# Fitting a nanobody to DinB

How can a binder hold a surface where charged and oily side chains lie close together? This site on the bacterial damage-inducible protein DinB mixes acids and lysines with prolines and other nonpolar residues. Covering nonpolar surface is generally favorable, but taking water away from a charge is costly unless a partner replaces it.

Target sequence: MSIAQSLLPEFEHEIAGVRRVLERIPVEHLDYRPHPKSMTLGELANHLAVMPGWVAGTLSTTDMDFDDPEIRASMPKPSSTIEGLLKTLDSGKEEAAKALAKASDADFQVIWSGRAGGKVLFSMPRIAVVRGMVLNHAVHHRAQATVYLRMLDVPVPALYGPSADEA

Starting nanobody: EVQLVESGGGLVQPGGSLRLSCAASGFSFDDYAMSWVRQAPGKGLEWVATISWDGGIIDYVDSVKGRFTISRDNAKKSLYLQMNSLRAEDTAVYYCAKVIPFGKGDNKDYRGQGTLVTVSS

The two are predicted to dock like this:
């Protein structure tokens, strides 16, 4: 079983969970911020929606400078609607699935470097970037989003089993 | 699905100007960054310019800075490249591309069929 064959079902499962959370976002409360040092709900939702799209870029490059104006220009418009959030998520998932289908185990072993202002922040195999910076990262922020939903009295979807609001 | 149709290419003398256009459909054009990329005869793809979804951030490859201007009209779902002071090395097929986050628009699934620009005496 290739790395891609084992990774893709997990990725699709966890992104489906992200999708269920994004469907609940109360768009009238996108400016909600639980603490001055925290993201707004809108920022968090858009961050989640964009993350699946990072897989294709990781598999097609060897480095990225996050302060590069071209990289900043490449980001999509932040969405203020559930429809827009879901379109961003679904598009990035589709791109990720295509990239994963083409990737060999050797492709996953290529070292990928993240930089800021020219300085290397981290350098690790692409598999570690995809698993850590996309997959685990999405689960982490998805969990934060369910807390935002609770703070706003919005029902939380079932994810790994029932929630208090959903069997 | 993404559909991109480039136009405006042609034969022009060195020092001349051309304006390329790209008509977009099949996606929410005004939500995405767009790029021009080009392929000279016998060469690989070269990124030319990128414009953010709202036009607020623009970047160019060094060889075209000051000569080329990328622009967009979100109401018309159109992307443009004004090319001035053209040189022989600008001869290429020019492609309009939808940009994925962190990409340069070099994915053929998000690129049109291209328009040929020939700069020759």
């Amino acid at each position: 079983m290739s790395i891609a064959q084992s990774l893709l079902p997990e990725f699709e499962h966890e992104i489906a969970g992200v999708r269920r959370v994004l469907e609940r976002i109360p768009v009238e409360h996108l400016d909600y911020r639980p603490h001055p040092k925290s993201m707004t709900l809108g920022e968090l939702a858009n961050h989640l929606a964009v993350m699946p799209g990072w897989v294709a870029g990781t598999l097609s490059t060897t480095d990225m400078d996050f302060d590069d104006p071209e990289i900043r220009a490449s980001m999509p418009k932040p969405s203020s609607t559930i429809e827009g959030l879901l379109k961003t998520l679904d598009s990035g998932k589709e791109e990720a699935a295509k990239a994963l289908a083409k990737a060999s185990d050797a492709d996953f072993q290529v070292i990928w470097s993240g930089r800021a202002g020219g300085k290397v922040l981290f350098s690790m195999p692409r598999i570690a970037v995809v698993r850590g910076m996309v997959l685990n990262h999405a689960v982490h922020h998805r969990a934060q989003a369910t807390v935002y939903l609770r703070m706003l009295d919005v029902p939380v979807p079932a994810l790994y089993g029932p929630s208090a609001d959903e069997a | 699905e993404v559909q991109l149709v480039e136009s405006g290419g042609g034969l022009v003398q060195p020092g001349g100007s051309l304006r390329l256009s790209c008509a977009a459909s099949g996606f929410s054009f005004d939500d995405y960054a767009m790029s021009w990329v080009r392929q000279a005869p016998g060469k690989g793809l070269e990124w030319v310019a990128t414009i953010s979804w709202d036009g607020g951030i623009i970047d160019y490859v060094d060889s075209v800075k000051g000569r080329f201007t990328i622009s967009r009209d979100n109401a018309k779902k159109s992307l443009y490249l004004q090319m001035n002071s053209l040189r022989a090395e600008d001869t290429a097929v020019y492609y309009c591309a939808k940009v994925i986050p962190f990409g340069k628009g070099d994915n053929k699934d998000y690129r049109g069929q291209g328009t040929l620009v020939t700069v020759s005496s």

All structures and binding changes here are computed, with no measurement to confirm them. Numbering runs sequentially along each chain, not by an antibody scheme, and CDR1 to CDR3 are the nanobody's binding loops. Each round mutates the baseline, meaning the best design so far.

## Round 1: K104H

What happens when histidine replaces this CDR3 lysine?

Prediction: K104H is expected to be a weaker binder and is not kept. The lysine lies against target E70 and forms a salt bridge with it. Histidine is shorter and mostly neutral, so it probably loses that pairing, though the mutant cannot be placed reliably.

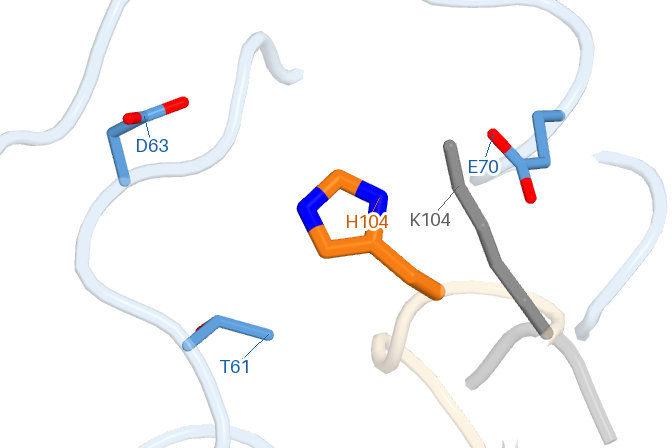
K104H near target T61, D63 and E70, with the old side chain gray, the new one orange and target residues blue. These views use one predicted model apiece and draw its polar contacts as dashes; the discussion ignores those that don't recur across predictions.

## Round 2: Y110R

How does arginine compare with tyrosine at the end of CDR3?

Prediction: Y110R comes out level, so the baseline stays. The tyrosine rests against target E95. Arginine could in principle pair with that acid, but it makes no lasting contact with the target.

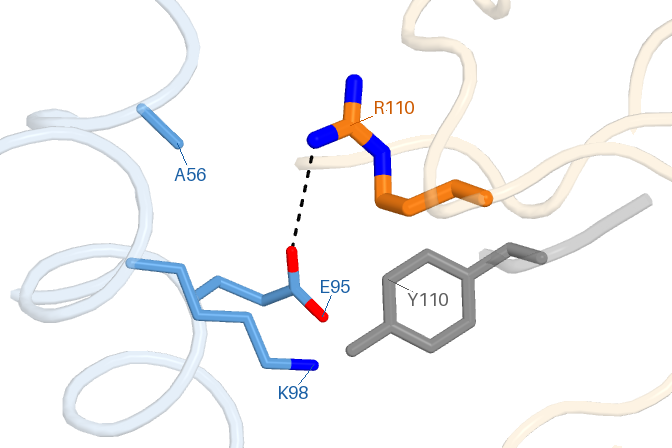
Y110R with target A56, E95 and K98.

## Round 3: S52F+F102M

What if CDR2 gains a phenylalanine while CDR3 trades one for methionine?

Prediction: S52F+F102M is inferior by the score and is dropped. In the baseline, binder S52 touches target A73, while binder F102 lies among target W54, M64, I71 and M75. The mutant has no dependable modelled position. Crowding at 52 or loss of the ring at 102 could be responsible.

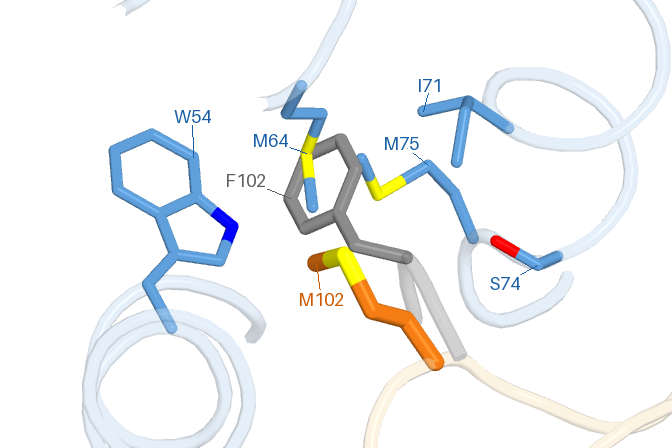
F102M with target W54, M64, I71, S74 and M75.

## Round 4: D30W+P101F

What comes of adding aromatic rings to both CDR1 and CDR3?

Prediction: For D30W+P101F the predicted effect is negative, and neither mutation stays. Binder D30 only grazes target K77, whereas binder P101 fits against target V50 and P76. Replacing the rigid proline may disturb CDR3, but the mutant's placement is uncertain and the two effects cannot be separated.

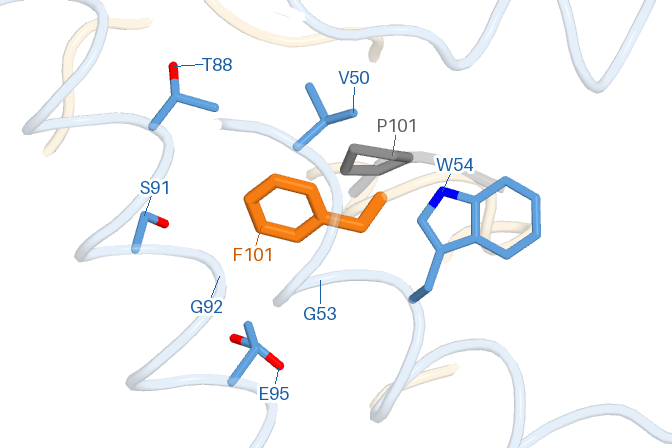
P101F with nearby target residues, including V50, G53, W54 and E95.

## Round 5: K104F

How does phenylalanine fare in place of the CDR3 lysine?

Prediction: K104F comes out far behind in the prediction, so lysine remains. No convincing complex emerges. A nonpolar ring cannot reproduce the salt bridge to target E70, and probably makes a poorer neighbor for that acid than histidine does.

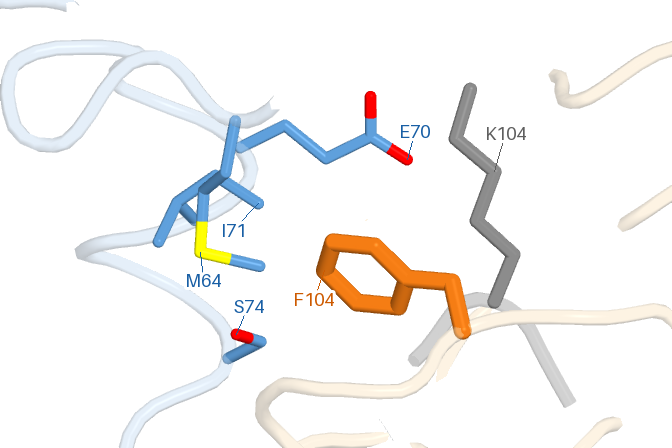
K104F with target M64, E70, I71 and S74.

## Round 6: D59Y

What follows when this CDR2 aspartate becomes tyrosine?

Prediction: D59Y is expected to bind about as well as the baseline and is not adopted. The aspartate sits near another negative charge, target D68, while tyrosine leans on target P69. Any relief from repulsion may be offset elsewhere, since binder D31 loses its packing against target K77.

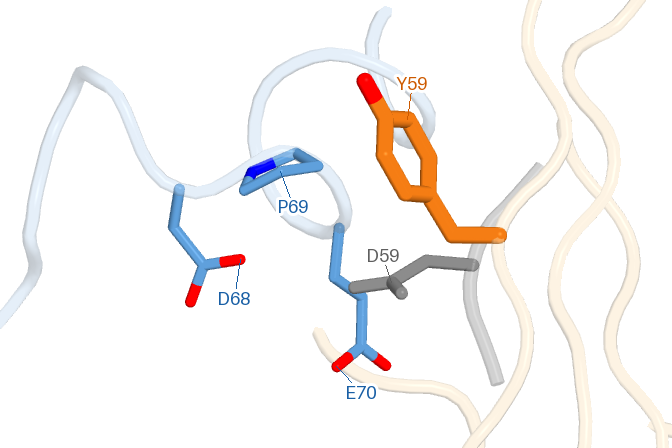
D59Y with target D68, P69 and E70.

## Round 7: S28Q+D31F

What do two larger side chains do in CDR1?

Prediction: S28Q+D31F is expected to be a stronger binder and becomes the baseline. Glutamine settles against target K87, which serine hardly reaches. Binder F31 keeps the aspartate's backbone hydrogen bond and packing with target K77, and also covers target G84, K87 and T88. The broader contact plausibly explains the gain, though this round cannot divide the credit.

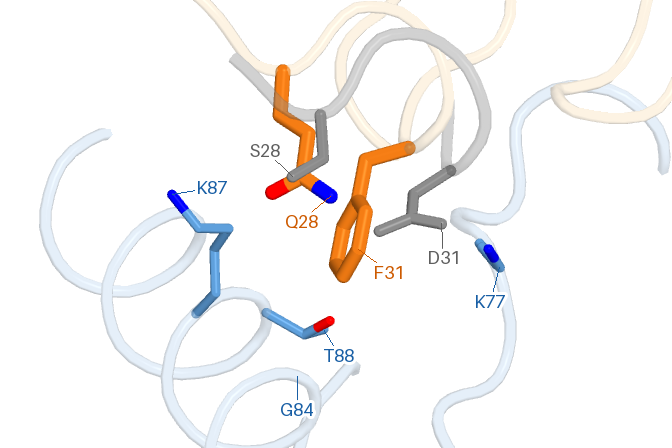
S28Q+D31F with target K77, G84, K87 and T88.

## Round 8: F31D

What if CDR1 position 31 returns to aspartate while binder Q28 stays?

Prediction: F31D comes out behind, so phenylalanine is retained. The backbone hydrogen bond to target K77 survives, but packing against target K77, G84, K87 and T88 disappears. Binder I100 and Y110 also leave target E95. This reversal indicates that the ring itself contributes.

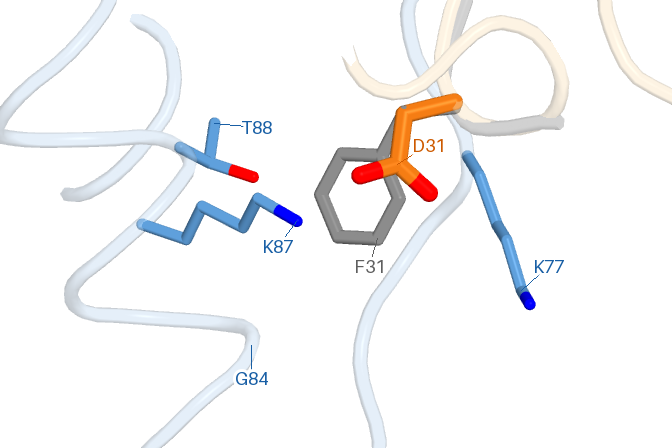
F31D with target K77, G84, K87 and T88.

## Round 9: G103F

How does CDR3 respond to a ring in place of glycine?

Prediction: The predicted effect of G103F is negative, and glycine stays. Glycine only brushes target I71 and S74, while phenylalanine reaches target A56 and S60. However, binder F102 loses its backbone hydrogen bond to target S74, and binder K104 exchanges packing on target E70 for a salt bridge to it and contact with target T61. Rearranging the loop may cost more than the new contacts return.

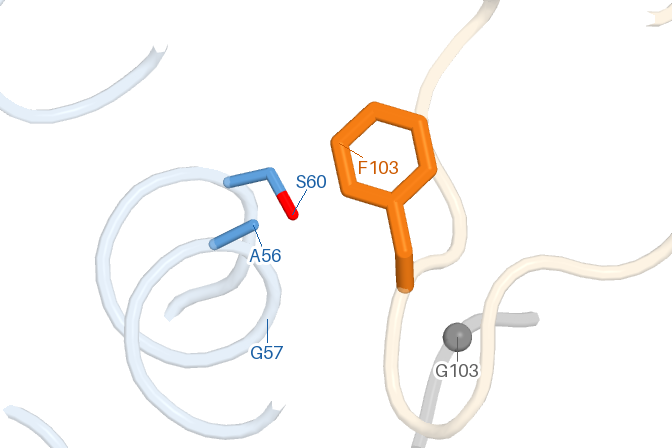
G103F with target A56, G57 and S60.

## Round 10: I100D

What does an acid do in place of this CDR3 isoleucine?

Prediction: I100D is expected to be a much weaker binder and is discarded. Isoleucine lies against target E95, so aspartate would probably bring two negative charges together. That remains an inference, as the mutant yields no trustworthy pose.

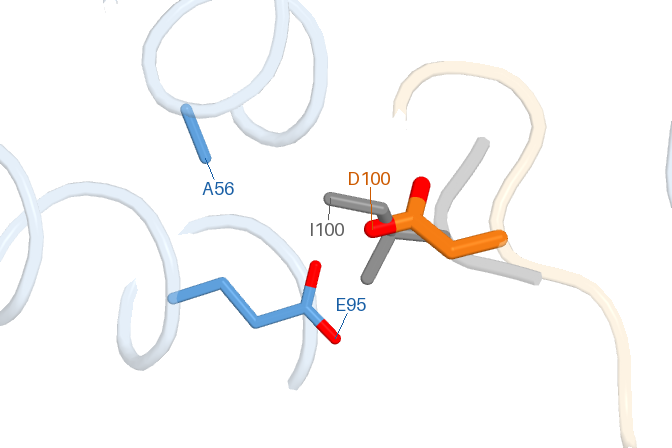
I100D with target A56 and E95.

## Round 11: A33G

What is the effect of removing a methyl group from CDR1?

Prediction: A33G is superior by the score and is carried forward. Alanine contacts target S74, whereas glycine just skims target A73. Elsewhere, binder T50 meets target A73, and binder D59 meets target E70 despite their like charges, while binder W47 loses its hydrogen bond to that glutamate. Glycine may let the surfaces settle differently, but these mixed changes do not clearly explain the gain.

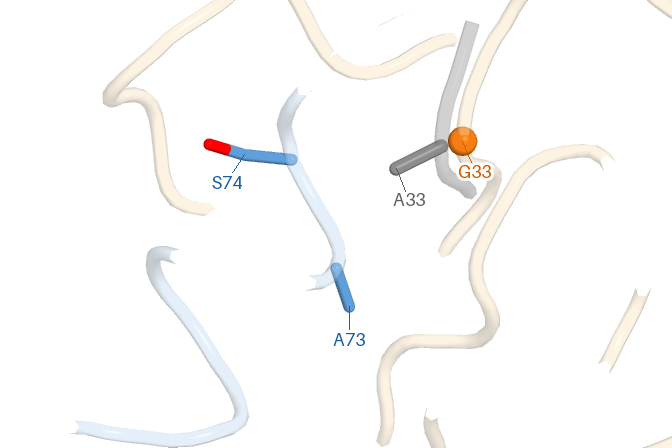
A33G with target A73 and S74.

## Round 12: K104Q

How does a neutral, polar side chain compare with the CDR3 lysine?

Prediction: K104Q is far inferior by the score, leaving the baseline unchanged. Here the lysine lies along target E70, and the glutamine variant cannot be positioned with confidence. Since histidine and phenylalanine also fall behind, positive charge near this acid seems important.

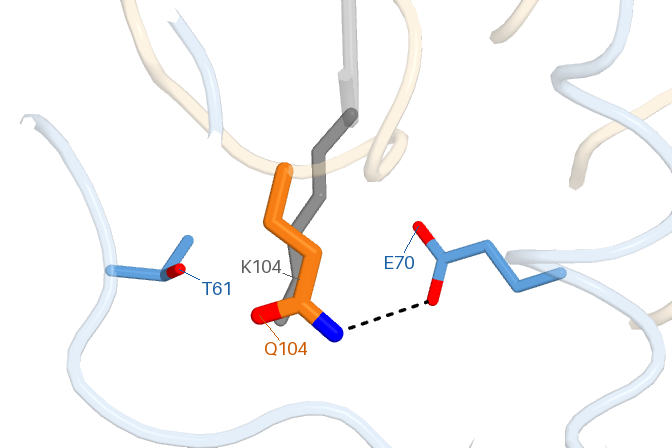
K104Q with target T61 and E70.

## Round 13: S52L+G103S

What happens when small residues in CDR2 and CDR3 both grow?

Prediction: S52L+G103S comes out far behind and is set aside. Locally little changes: position 52 still meets target A73, and 103 still grazes target S74. Although contacts form elsewhere, binder W47, T50 and I57 lose their packing with target E70, A73 and P69, respectively. Added bulk may push the binder off this helix, but either mutation could be the cause.

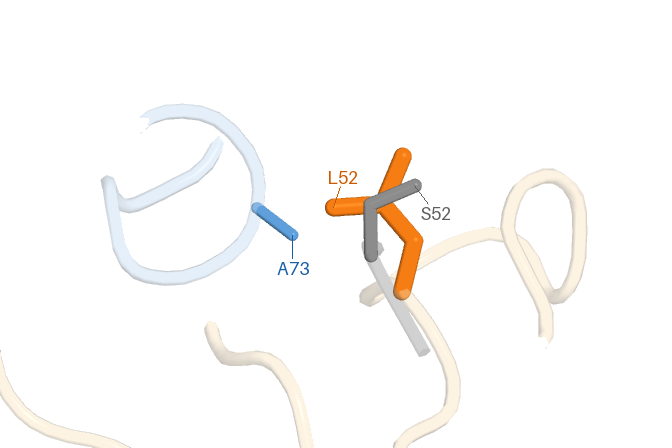
S52L with target A73.

## Round 14: F102G

What if this CDR3 position has no side chain?

Prediction: F102G is expected to be a weaker binder, so the ring stays. The backbone hydrogen bond to target S74 persists, but the ring's contacts with target G53, W54, M64 and M75 vanish. Binder P101 picks up target G53 and W54, apparently too little to make up for the lost nonpolar cover.

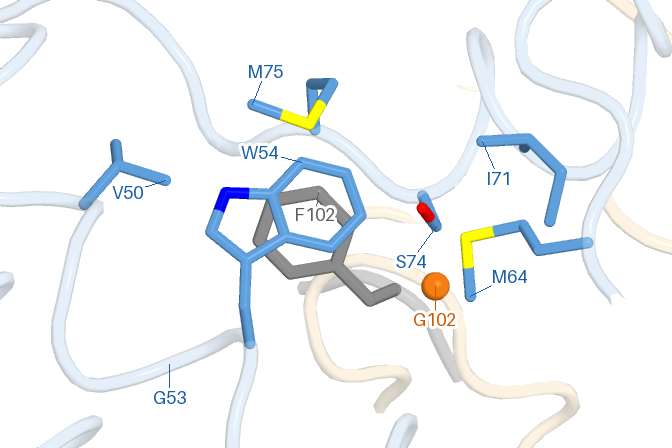
F102G with surrounding target residues, including G53, W54, M64, S74 and M75.

## Round 15: W53D

How does aspartate compare with the CDR2 tryptophan?

Prediction: The predicted effect of W53D is about neutral, and the baseline stands. Tryptophan lies across target P76, K77 and P78, while aspartate forms a salt bridge with target K87. The nanobody shifts, with its CDR1 losing contacts at target K77 and gaining them at target K87 and S91. One set of interactions seems to substitute for another.

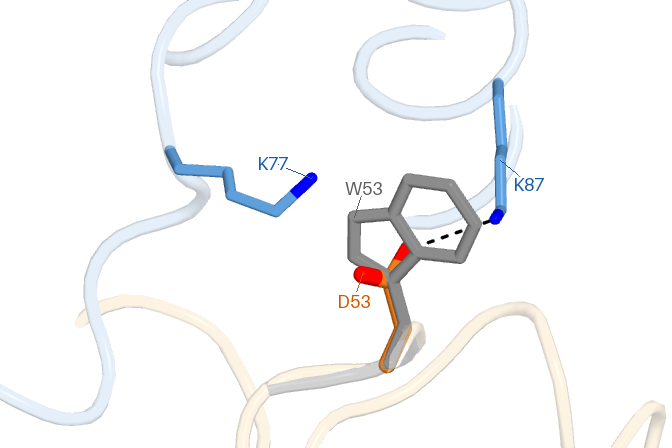
W53D with target K77 and K87, the old binder laid onto the new pose.

## Round 16: I57W+I100Y

What results when isoleucines in CDR2 and CDR3 turn aromatic?

Prediction: For I57W+I100Y the predicted effect is strongly negative, and both isoleucines remain. Binder I57 fits against target P69, R72 and A73, whereas tryptophan makes only glancing contact there. Binder D59 also loses its hold on target P69 and E70. Tyrosine preserves the contact with target E95, so the structure points toward poor fit at 57, without isolating it.

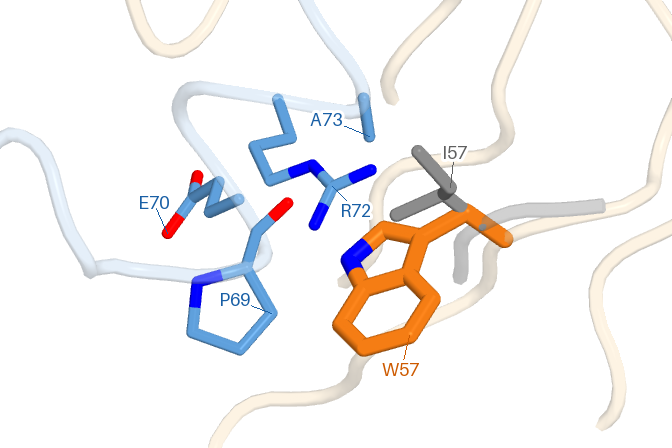
I57W with target P69, E70, R72 and A73.

## Round 17: V99L

What does one more carbon do near the start of CDR3?

Prediction: V99L comes out ahead in the prediction and becomes the baseline. Valine touches target S74, while leucine also reaches target E70 and A73. Binder S35 gains a hydrogen bond to target E70, and binder K104 a salt bridge to target D68. Some CDR2 contacts are lost, but the longer side chain appears to seat this helix better.

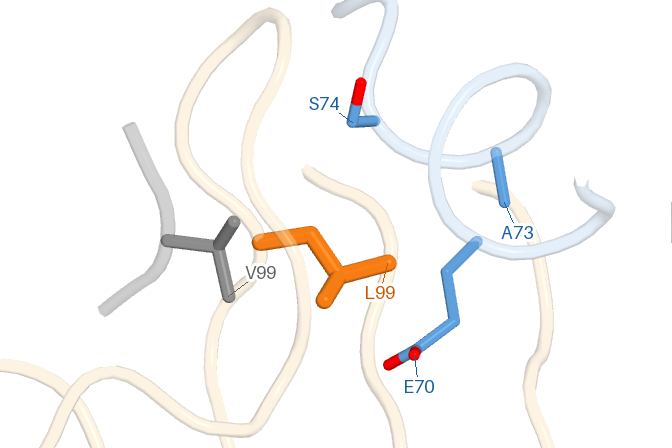
V99L with target E70, A73 and S74.

## Round 18: L99Y+F102Y

How do two tyrosines fare in CDR3?

Prediction: L99Y+F102Y is expected to be a much weaker binder and is not kept. Binder Y99 hydrogen bonds to target E70 but loses leucine's contact with target A73. Binder Y102 retains target W54 and M75 but loses V50, G53 and M64. The binder's S35 hydrogen bond and K104 salt bridge also disappear. Excess bulk at 99, a hydroxyl in nonpolar surroundings at 102, or both may be responsible.

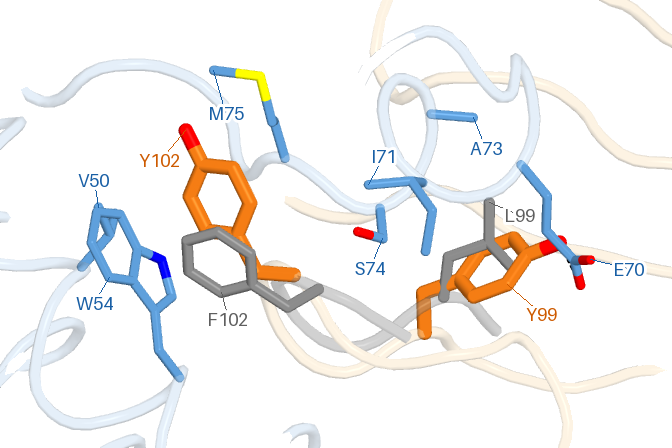
L99Y+F102Y with target V50, W54, E70, I71, A73, S74 and M75.

## The best design: S28Q+D31F+A33G+V99L

This variant ranks highest, is expected to be a much stronger binder than the start, and has a confidently modelled interface.

Final sequence: EVQLVESGGGLVQPGGSLRLSCAASGFQFDFYGMSWVRQAPGKGLEWVATISWDGGIIDYVDSVKGRFTISRDNAKKSLYLQMNSLRAEDTAVYYCAKLIPFGKGDNKDYRGQGTLVTVSS

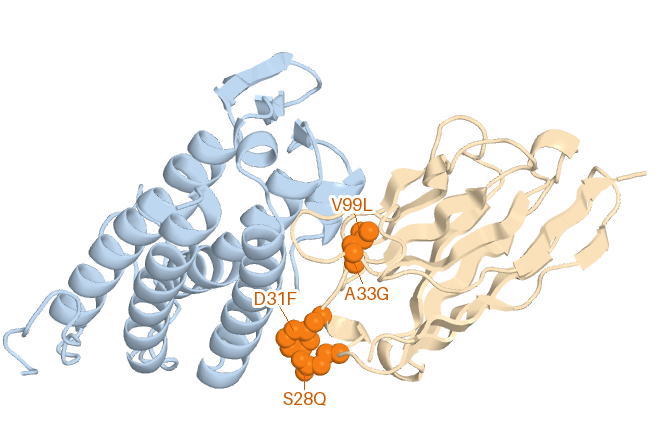
The final complex, with the target pale blue, the binder pale orange and side chains that differ from the start as orange spheres.

## What does DinB want from a binder?

The predictions favor nonpolar cover from CDR3. Binder F102 spans target V50, G53, W54, M64 and M75, with binder P101 alongside. In CDR1, phenylalanine is preferred to aspartate at 31, against target K77.

Along the target helix from P69 to S74, size appears decisive. The preferred binder combines glycine at 33 and leucine at 99 with its original S52 and I57. Near the acidic target residues D68 and E70, lysine at binder position 104 outranks every replacement tried.

The predictions argue against an acid at binder position 100, next to target E95, against a ring at 103, and against removing the ring at 102. Larger residues at 52 and 57 and tyrosines at 99 and 102 deserve caution, though they appear only in paired mutations. Binder positions 53, 59 and 110 look more forgiving, each accepting a quite different side chain with little predicted change.